Antibody Fv designs against a TetR C-terminal domain protein

The target is a Bacillales transcriptional regulator with a Firmicutes-type TetR C-terminal domain.

Target sequence, possibly a single domain: MWFEYFKEHKPFFASLFRSNSTLSFQKKFLTFIMGELEKKLNTNTSVNKNIDTHIVLKFLGTAVMGILESYVLDEIDNDVEYVATQVGELMRRNI

Starting Fv, numbered sequentially along each chain: VH: QVQLVQSGAEVKKPGASVKVSCKASGYTFTDLDINWVRQAPGQGLEWIGVIDPGDGDTWLDQKFKDRVTITVDKSTSTAYMELSSLRSEDTAVYYCARIDTEIKVIAYWGQGTLVTVSS VL: EIVLTQSPATLSLSPGERATLSCRASESLDLIFWSALNWFQQKPGQPPKLLIHAASTLASGVPSRFSGSGSGTDFTLTISSLEPEDFAVYFCQQDLQLPDTFGGGTKVEIK

Predicted complex (target, then binder):
């Protein structure tokens, strides 16, 4: 699972998120998240159908990246498995 | 309560076509995709395709694309799957199925329709 | 297309024993928050019944003796202590990418 990787490399990702000079990292990471989410949108043809796909992916991808950032920066005081479960449930309800 | 009720068993000759119906009740028919899955006797499950009943948009497995047509009739809340140019290996139970709205995973199945293709 | 390979094809056990069923995917099923791997139970003459979704989450009403685990390409369904009603065929299914695909099944039969 992705969150386990972030737990193992938490100081590295915390450094990347704290640096304002890593804008290209954040853009590349968001693009990657949006690409992964798009795979699931293709299997749920009726969900969000009348909403612009790019906006849906941006909305969900930005939310995911924000939660990951909060986790690695210790702004969420929970273990990685709990955070992943809660975010996964939120995403399943909204995709 | 959600129900998917399918048409009865069919016996067909090779080269014929079959059209299986799936009548939905207990929910708003146009809100949720209908999937079609088949199972040959003693074998596993094979996904065929999916339709959005709201606009009739479909996605079909390439193995079936030239022979399968999936449609809906909104006025009767019924989905249809038609398979043409039947072969003996198309003998199977054909299921329609719908996702659960919260988890977005196939969870509600019709009772199945046995289609037998024999000479 | 993602291929799912289940093993063993047949598992002969007695009531009360632990069943361990394997599903292997031809490519990773991980999506950021979960794995897109589901488990179904099927009894003769019945449609499949959802047991587990997202690799490890029990569907509503499924007894706690069922559990799912794994990620990436390797997944396991475990039945901690077999009950008479658990002798059935079990399928894994991926819904990460269209077309959805199913494993070939594992038949759990009474020894």
């Amino acid at each position: 699972m992705w969150f386990e990787y972030f737990k193992e490399h938490k100081p590295f990702f915390a450094s990347l998120f704290r640096s304002n000079s890593t804008l290209s990292f954040q853009k590349k990471f968001l693009t990657f998240i949006m690409g992964e989410l798009e795979k699931k949108l293709n299997t749920n043809t009726s969900v969000n159908k009348n909403i612009d796909t790019h906006i849906v992916l941006k909305f969900l991808g930005t939310a995911v990246m924000g939660i990951l950032e909060s986790y690695v920066l210790d702004e969420i005081d929970n273990d990685v498995e709990y955070v992943a479960t809660q975010v996964g449930e939120l995403m399943r309800r909204n995709i | 309560q959600v129900q998917l009720v399918q048409s009865g068993a069919e016996v067909k000759k090779p080269g014929a076509s079959v059209k299986v119906s799936c009548k939905a009740s207990g929910y708003t028919f146009t809100d949720l995709d209908i999937n079609w899955v088949r199972q040959a006797p003693g074998q596993g499950l094979e996904w065929i395709g999916v339709i959005d009943p709201g606009d009739g948009d479909t996605w079909l497995d390439q193995k079936f694309k030239d022979r399968v047509t999936i449609t809906v009739d909104k006025s009767t809340s019924t989905a249809y799957m038609e398979l043409s140019s039947l072969r003996s290996e198309d003998t199977a139970v054909y299921y329609c199925a719908r996702i659960d709205t919260e988890i977005k995973v196939i969870a509600y199945w019709g009772q199945g329709t046995l289609v037998t293709v024999s000479s | 297309e993602i291929v799912l390979t289940q093993s063993p094809a047949t598992l002969s056990l007695s009531p009360g024993e632990r069943a361990t069923l394997s599903c292997r995917a031809s490519e990773s099923l991980d999506l950021i928050f979960w794995s897109a791997l589901n488990w179904f139970q099927q009894k003769p003459g019945q449609p499949p019944k959802l047991l587990i979704h997202a690799a490890s989450t029990l569907a509503s009403g499924v007894p706690s003796r069922f559990s799912g685990s794994g990620s990436g390409t390797d997944f396991t369904l475990t039945i901690s202590s077999l009950e008479p009603e658990d002798f059935a065929v079990y399928f894994c299914q991926q819904d990460l990418q269209l077309p959805d695909t199913f494993g070939g099944g594992t038949k759990v039969e009474i020894k």

All structures and binding effects described here are computed predictions, not measurements.

Design 1. Light L96Y changes a CDR-L3 leucine that only grazes target K39, K40 and T43. The modelled interaction gets weaker, and the starting Fv remains the incumbent, the best design so far. No reliable pose emerges, so the cause is uncertain, but the larger ring may lack room in this setting.

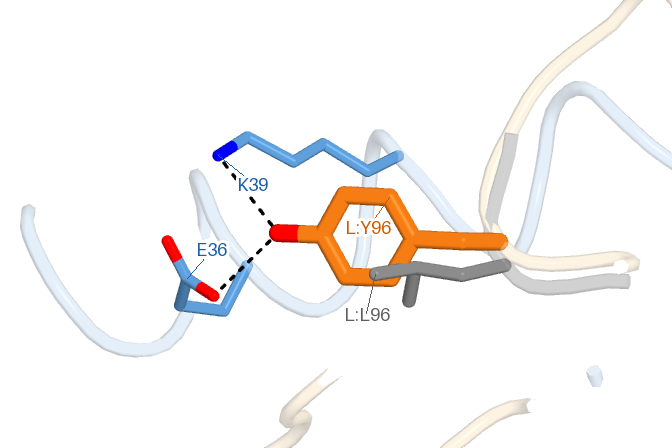
Light L96Y near target E36 and K39, with the old side chain gray, the new one orange and target residues blue. Here and below, any dashes link polar atoms that lie close in one sampled model; some don't hold up in repeat predictions, and the text doesn't count them.

Design 2. Light F33W replaces a CDR-L1 phenylalanine resting against target F3, V64, V87, G88 and M91. The result is a predicted loss, and the mutation is dropped. The binder cannot be placed with confidence. Tryptophan suits a hydrophobic patch chemically, so its extra bulk is the likelier problem.

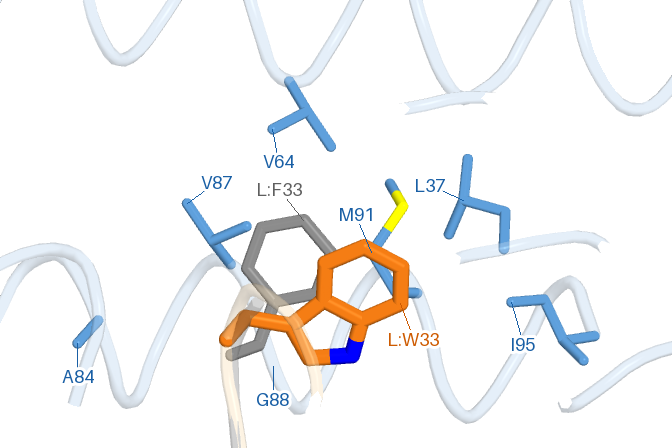
Light F33W among target V64, A84, V87, G88 and M91.

Design 3. Light D30L + L98M alters an aspartate at the fringe of target M1 and E36 and a leucine lying against target N42 and T43. The modelled interaction is essentially unchanged, and the incumbent stays. Light L30 packs against target M1 and W2, while light M98 keeps T43 but leaves N42. Light F33 also reaches target L68 and A84, and light S71 meets M1. The changes may offset each other, or may simply matter little.

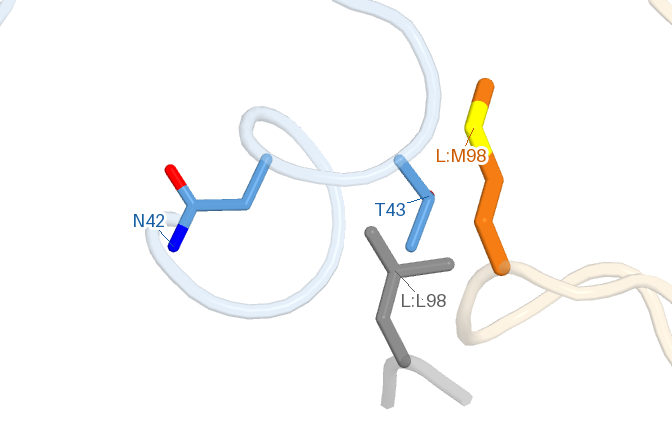
Light L98M beside target N42 and T43.

Design 4. Light I32F + L96F puts aromatic rings in place of the isoleucine nestled among target W2, I33, E36 and L37 and the leucine skimming K39, K40 and T43. The modelled interface deteriorates sharply, so neither is kept. There is no trustworthy pose. A rigid ring could crowd the space around light I32, though either mutation may be responsible.

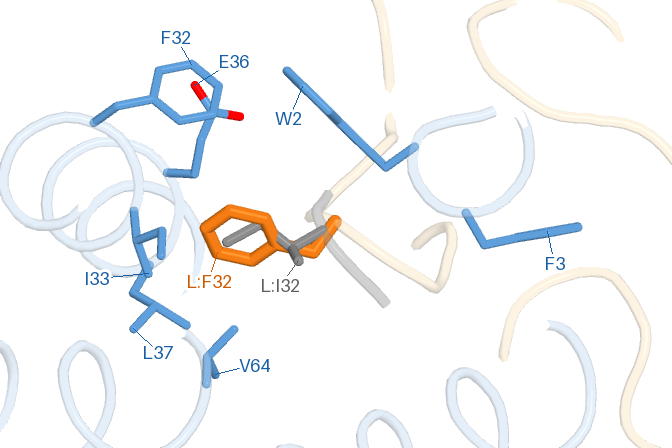
Light I32F among target W2, F3, I33, E36, L37 and V64.

Design 5. Heavy D52Q + light A54S changes a CDR-H2 aspartate that touches target S46 and forms a salt bridge with K49, along with a CDR-L2 alanine just within reach of target R92. A predicted loss follows, and the incumbent holds. The pose is uncertain. Neutral glutamine cannot pair charges with lysine, which is a plausible cost, but the serine is not tested separately.

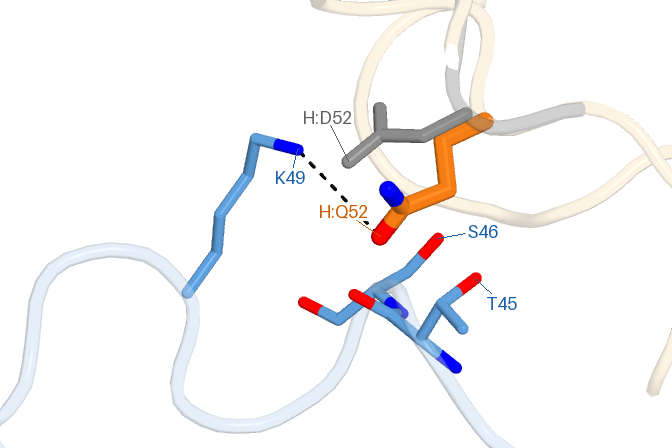
Heavy D52Q near target T45, S46 and K49.

Design 6. Light L31R replaces a CDR-L1 leucine that lies against target E36 and K40. The modelled interaction gets much weaker, and the leucine stays. No dependable pose is found. Although arginine could in principle pair with target E36, it also brings positive charge near K40 and gives up compact nonpolar packing.

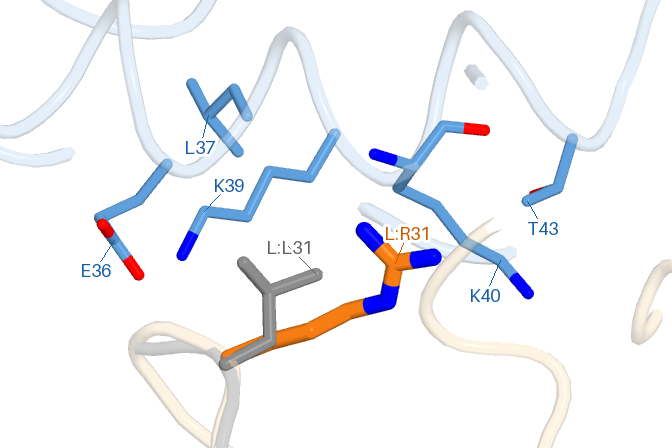
Light L31R, overlaid on the incumbent's pose, near target E36, L37, K39 and K40.

Design 7. Light F33V + L96Y shrinks the side chain facing target F3, V64, V87, G88 and M91 and enlarges the one grazing K39, K40 and T43. The modelled interface improves, and this design becomes the incumbent. Light V33 packs against target F3, A84, V87 and G88, while light Y96 hydrogen-bonds to E36 and rests on K39. Heavy D33 gains a backbone hydrogen bond to target S46, heavy K104 gains one to N44, and heavy I99 also meets N44. Heavy D55 and D57 lose their salt bridges to target K49, and light I32 leaves E36. Since L96Y alone was a predicted loss, the smaller valine may let the Fv settle where the tyrosine becomes useful. F33V is never tested alone.

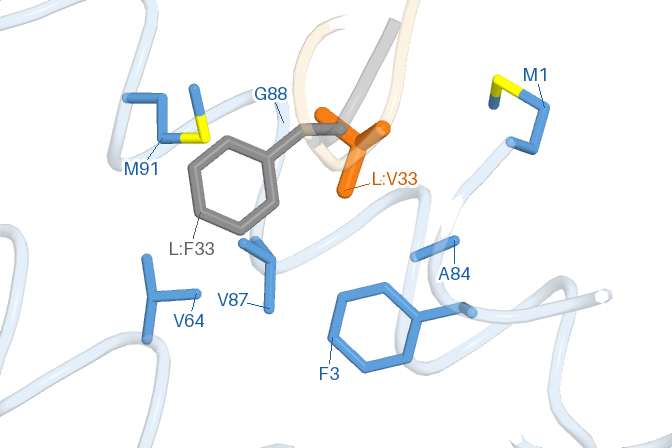
Light F33V with target F3, V64, A84, V87, G88 and M91.

Design 8. Light D95Y + D100W replaces two CDR-L3 aspartates: D95 holds target K40 through a salt bridge and a backbone hydrogen bond, and D100 brushes T43. The predicted loss is large, and both mutations are discarded. The model offers no firm pose. Losing the charge partner of target K40 is a likely contributor, and the added aromatic bulk may compound it.

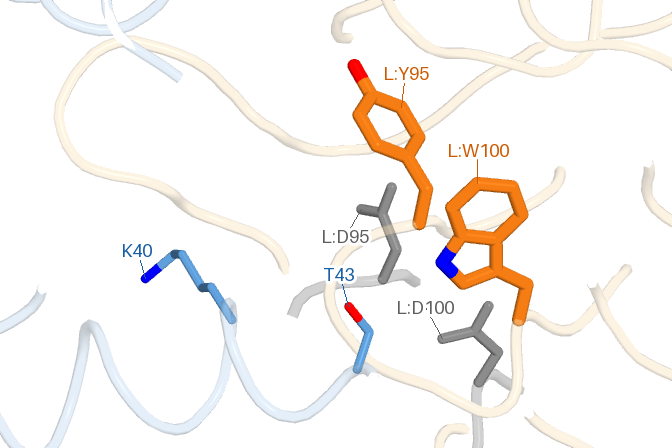
Light D95Y + D100W near target K40 and T43.

Design 9. Heavy T30Y + E102Y changes a CDR-H1 threonine whose backbone hydrogen-bonds to target K49 and a CDR-H3 glutamate in marginal contact with target R92. The modelled interaction weakens greatly, leaving the incumbent in place. No convincing pose results, and the old contacts explain little, since a backbone bond need not depend on the side chain.

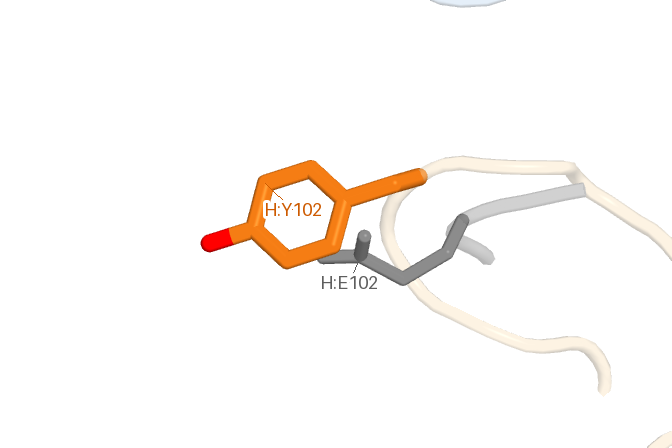
Heavy E102Y, with no target residue close enough to be drawn.

Design 10. Heavy T30V + light L98D alters the same threonine by target K49 and the leucine covering target N42 and T43. This brings a large predicted loss, and neither mutation goes forward. The placement is unreliable. Valine nearly matches threonine in shape, so burying a charge at light 98 is the more obvious suspect, although the pair cannot be separated.

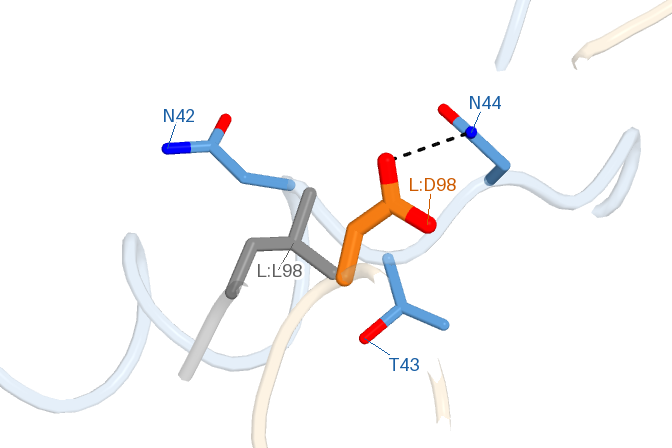
Light L98D beside target N42, T43 and N44.

Design 11. Heavy L32N + D33H changes a leucine at the edge of target S46 and an aspartate hydrogen-bonded to T45 and S46. The modelled interface deteriorates severely, and the incumbent is retained. No pose is well supported. A small carboxylate is well suited to accepting bonds from backbone amides and hydroxyls, and histidine probably cannot reproduce that arrangement. The asparagine may contribute too.

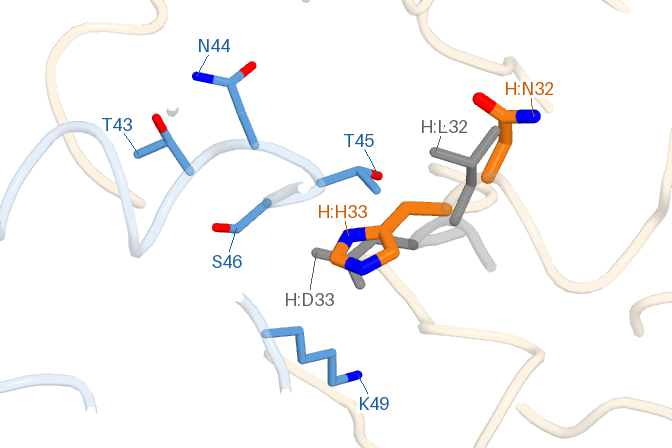
Heavy L32N + D33H near target N44, T45, S46 and K49.

Design 12. Heavy L32H replaces only the leucine that grazes target S46. The modelled interaction gets weaker, so the mutation is set aside. Histidine makes the same slight contact, while heavy K104 loses its backbone hydrogen bond to target N44 and light S71 picks up M1. The local contacts do not explain the result, which may reflect an indirect effect on the heavy loops.

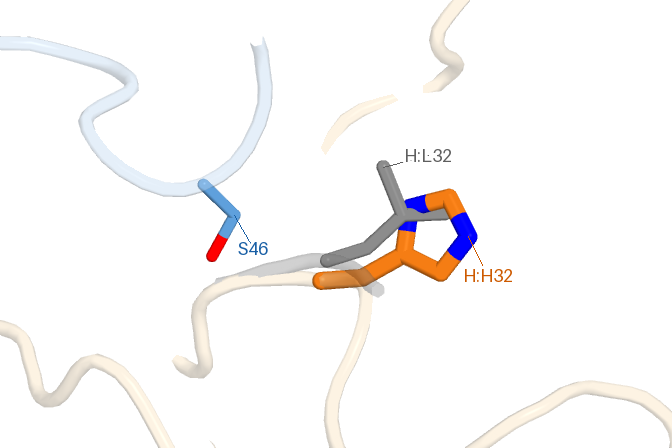
Heavy L32H next to target S46.

Design 13. Light A36L lengthens a CDR-L1 alanine that has no consistent contact with the target. The outcome is a predicted gain, and the mutation joins light F33V + L96Y in the new incumbent. Light L36 packs against target K40, while light V33 slips away from G88. The leucine probably fills vacant space along the lysine's hydrocarbon stem, complementing the salt bridge that light D95 makes at its tip.

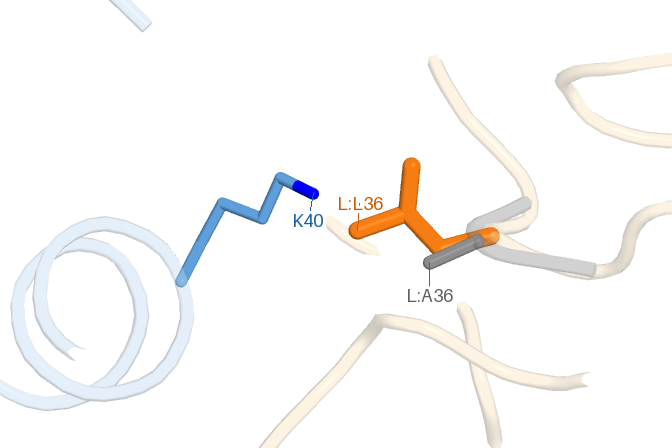
Light A36L beside target K40.

Design 14. Heavy I99T + light Q97G shortens the side chains resting on target N44 and K39, respectively. The modelled interaction becomes far weaker, and both are rejected. Neither new residue keeps a stable target contact. Heavy D33 loses its bond to the backbone of target S46, although heavy D55 regains its salt bridge with K49. Lost packing is the likely cause, perhaps with extra loop flexibility from the glycine.

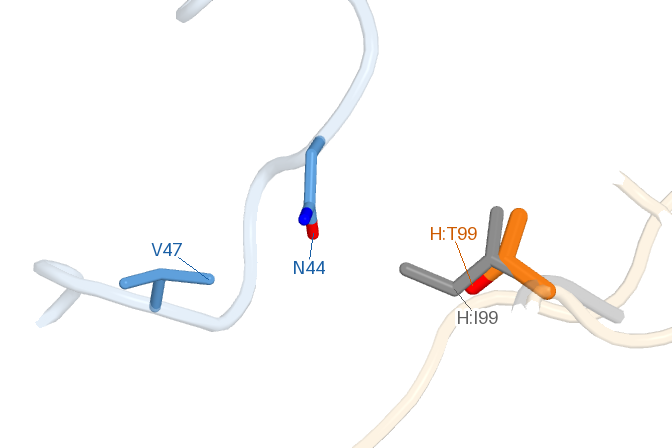
Heavy I99T near target N44 and V47.

Design 15. Light I32Y + D95Q changes the isoleucine now packed among target W2, F3, L37, V64 and M91, its backbone bonded to that of W2, together with the aspartate paired with target K40. A large predicted loss leaves the incumbent unchanged. No secure pose is obtained. Crowding at light 32 and a missing charge at light 95 would fit designs 4 and 8, but neither effect is isolated.

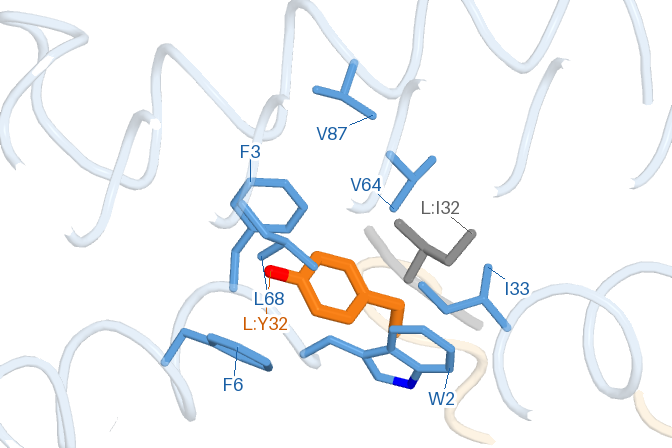
Light I32Y, overlaid on the incumbent's pose, among target W2, F3, I33, V64 and V87.

Design 16. Light L31W enlarges the leucine packed against target E36, L37 and K40. The modelled interface deteriorates markedly, and the mutation is not adopted. Tryptophan keeps those contacts, reaches target I95 and hydrogen-bonds to the E36 backbone, and light Y96 gains a bond to K39. However, heavy D33 loses hydrogen bonds to target T45 and the S46 backbone. The larger ring apparently shifts the Fv, buying local contacts at the heavy chain's expense.

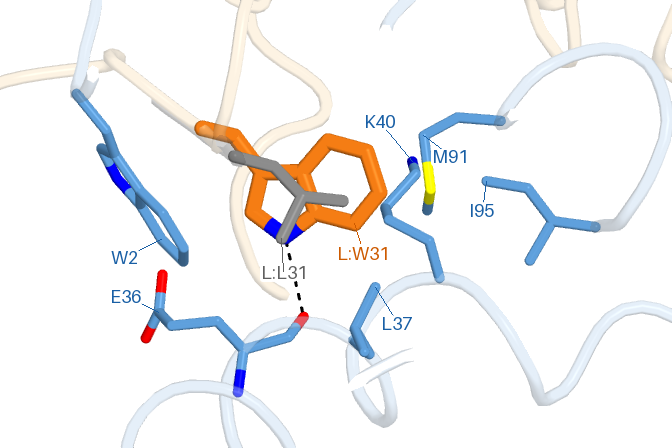
Light L31W among target W2, E36, L37, K40 and I95.

Design 17. Heavy D31E + light V33L lengthens an aspartate skirting target S46 and the valine seated on target F3, A84 and V87. The predicted loss is substantial, so the incumbent stands. The pose is unresolved. Leucine may overfill the valine's site, in keeping with designs 2 and 7, though the glutamate could also be responsible.

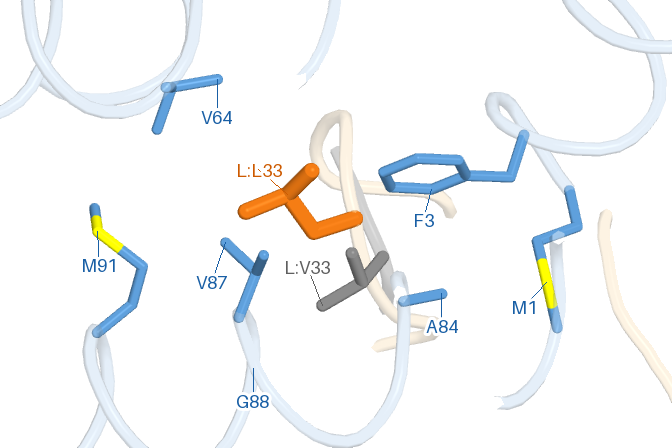
Light V33L with target F3, V64, A84, V87 and M91.

Design 18. Light L31R + Y96F replaces the leucine against target E36, L37 and K40 and the tyrosine that bonds to E36 and rests on K39. The modelled interaction gets much weaker, and neither mutation is kept. No credible pose appears. Arginine alone caused a large predicted loss in design 6, so the cost of removing the tyrosine hydroxyl cannot be judged.

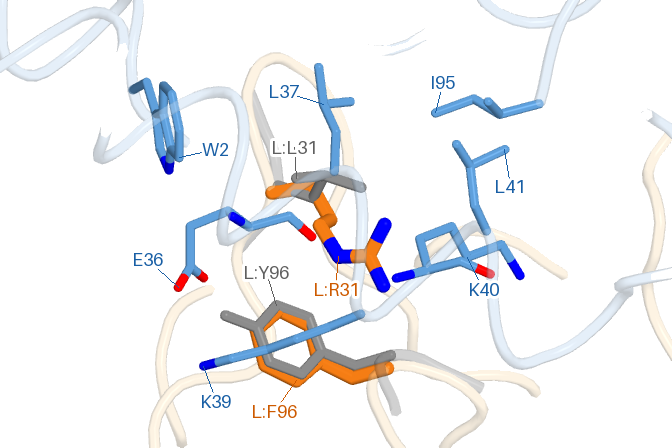
Light L31R + Y96F, overlaid on the incumbent's pose, near target E36, L37, K39 and K40.

The best design overall is design 13, carrying light F33V + A36L + L96Y. Its modelled interaction is far stronger than that of the starting Fv, with moderate confidence in the interface.

Final sequence: VH: QVQLVQSGAEVKKPGASVKVSCKASGYTFTDLDINWVRQAPGQGLEWIGVIDPGDGDTWLDQKFKDRVTITVDKSTSTAYMELSSLRSEDTAVYYCARIDTEIKVIAYWGQGTLVTVSS VL: EIVLTQSPATLSLSPGERATLSCRASESLDLIVWSLLNWFQQKPGQPPKLLIHAASTLASGVPSRFSGSGSGTDFTLTISSLEPEDFAVYFCQQDYQLPDTFGGGTKVEIK

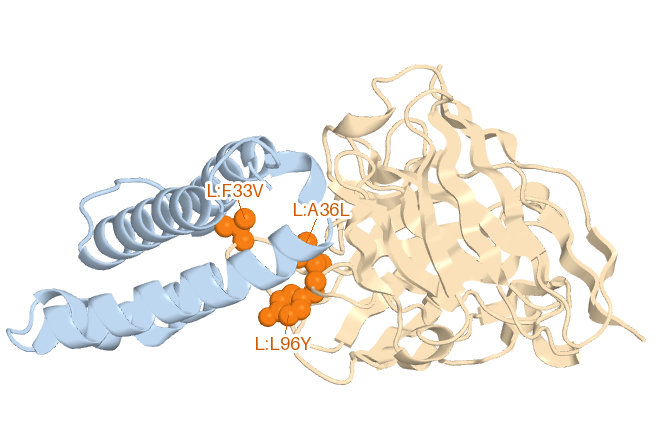
The final complex, with the target pale blue, the binder pale orange and side chains that differ from the start as orange spheres.

The predictions favor closely fitted aliphatic side chains in CDR-L1: light L31 against target E36, L37 and K40, light I32 among W2, F3, L37, V64 and M91, and the small light V33 on F3, A84 and V87. Light W34, never varied, covers target G88, M91, R92 and I95. Around target K40, they favor nonpolar packing from light L36 and negative charge from light D95. Light Y96 supplies a hydrogen bond to target E36, but is favored only in the company of V33.

Along target N42 to S46, the preferred model uses packing from light L98 and heavy I99 and hydrogen bonds from the heavy aspartates D33 and D52. The heavy D55 and D57 salt bridges to target K49 appear dispensable.

The predictions argue against larger side chains at light 31 and 33 and against histidine at heavy 32. On evidence from paired mutations only, they also discourage aromatics at light 32, charge at light 98, shortening light Q97 or heavy I99, and replacing light D95, heavy D33 or heavy D52. Added contacts look most useful where they fill vacant space and leave the heavy chain's hydrogen bonds to target T45 and S46 intact.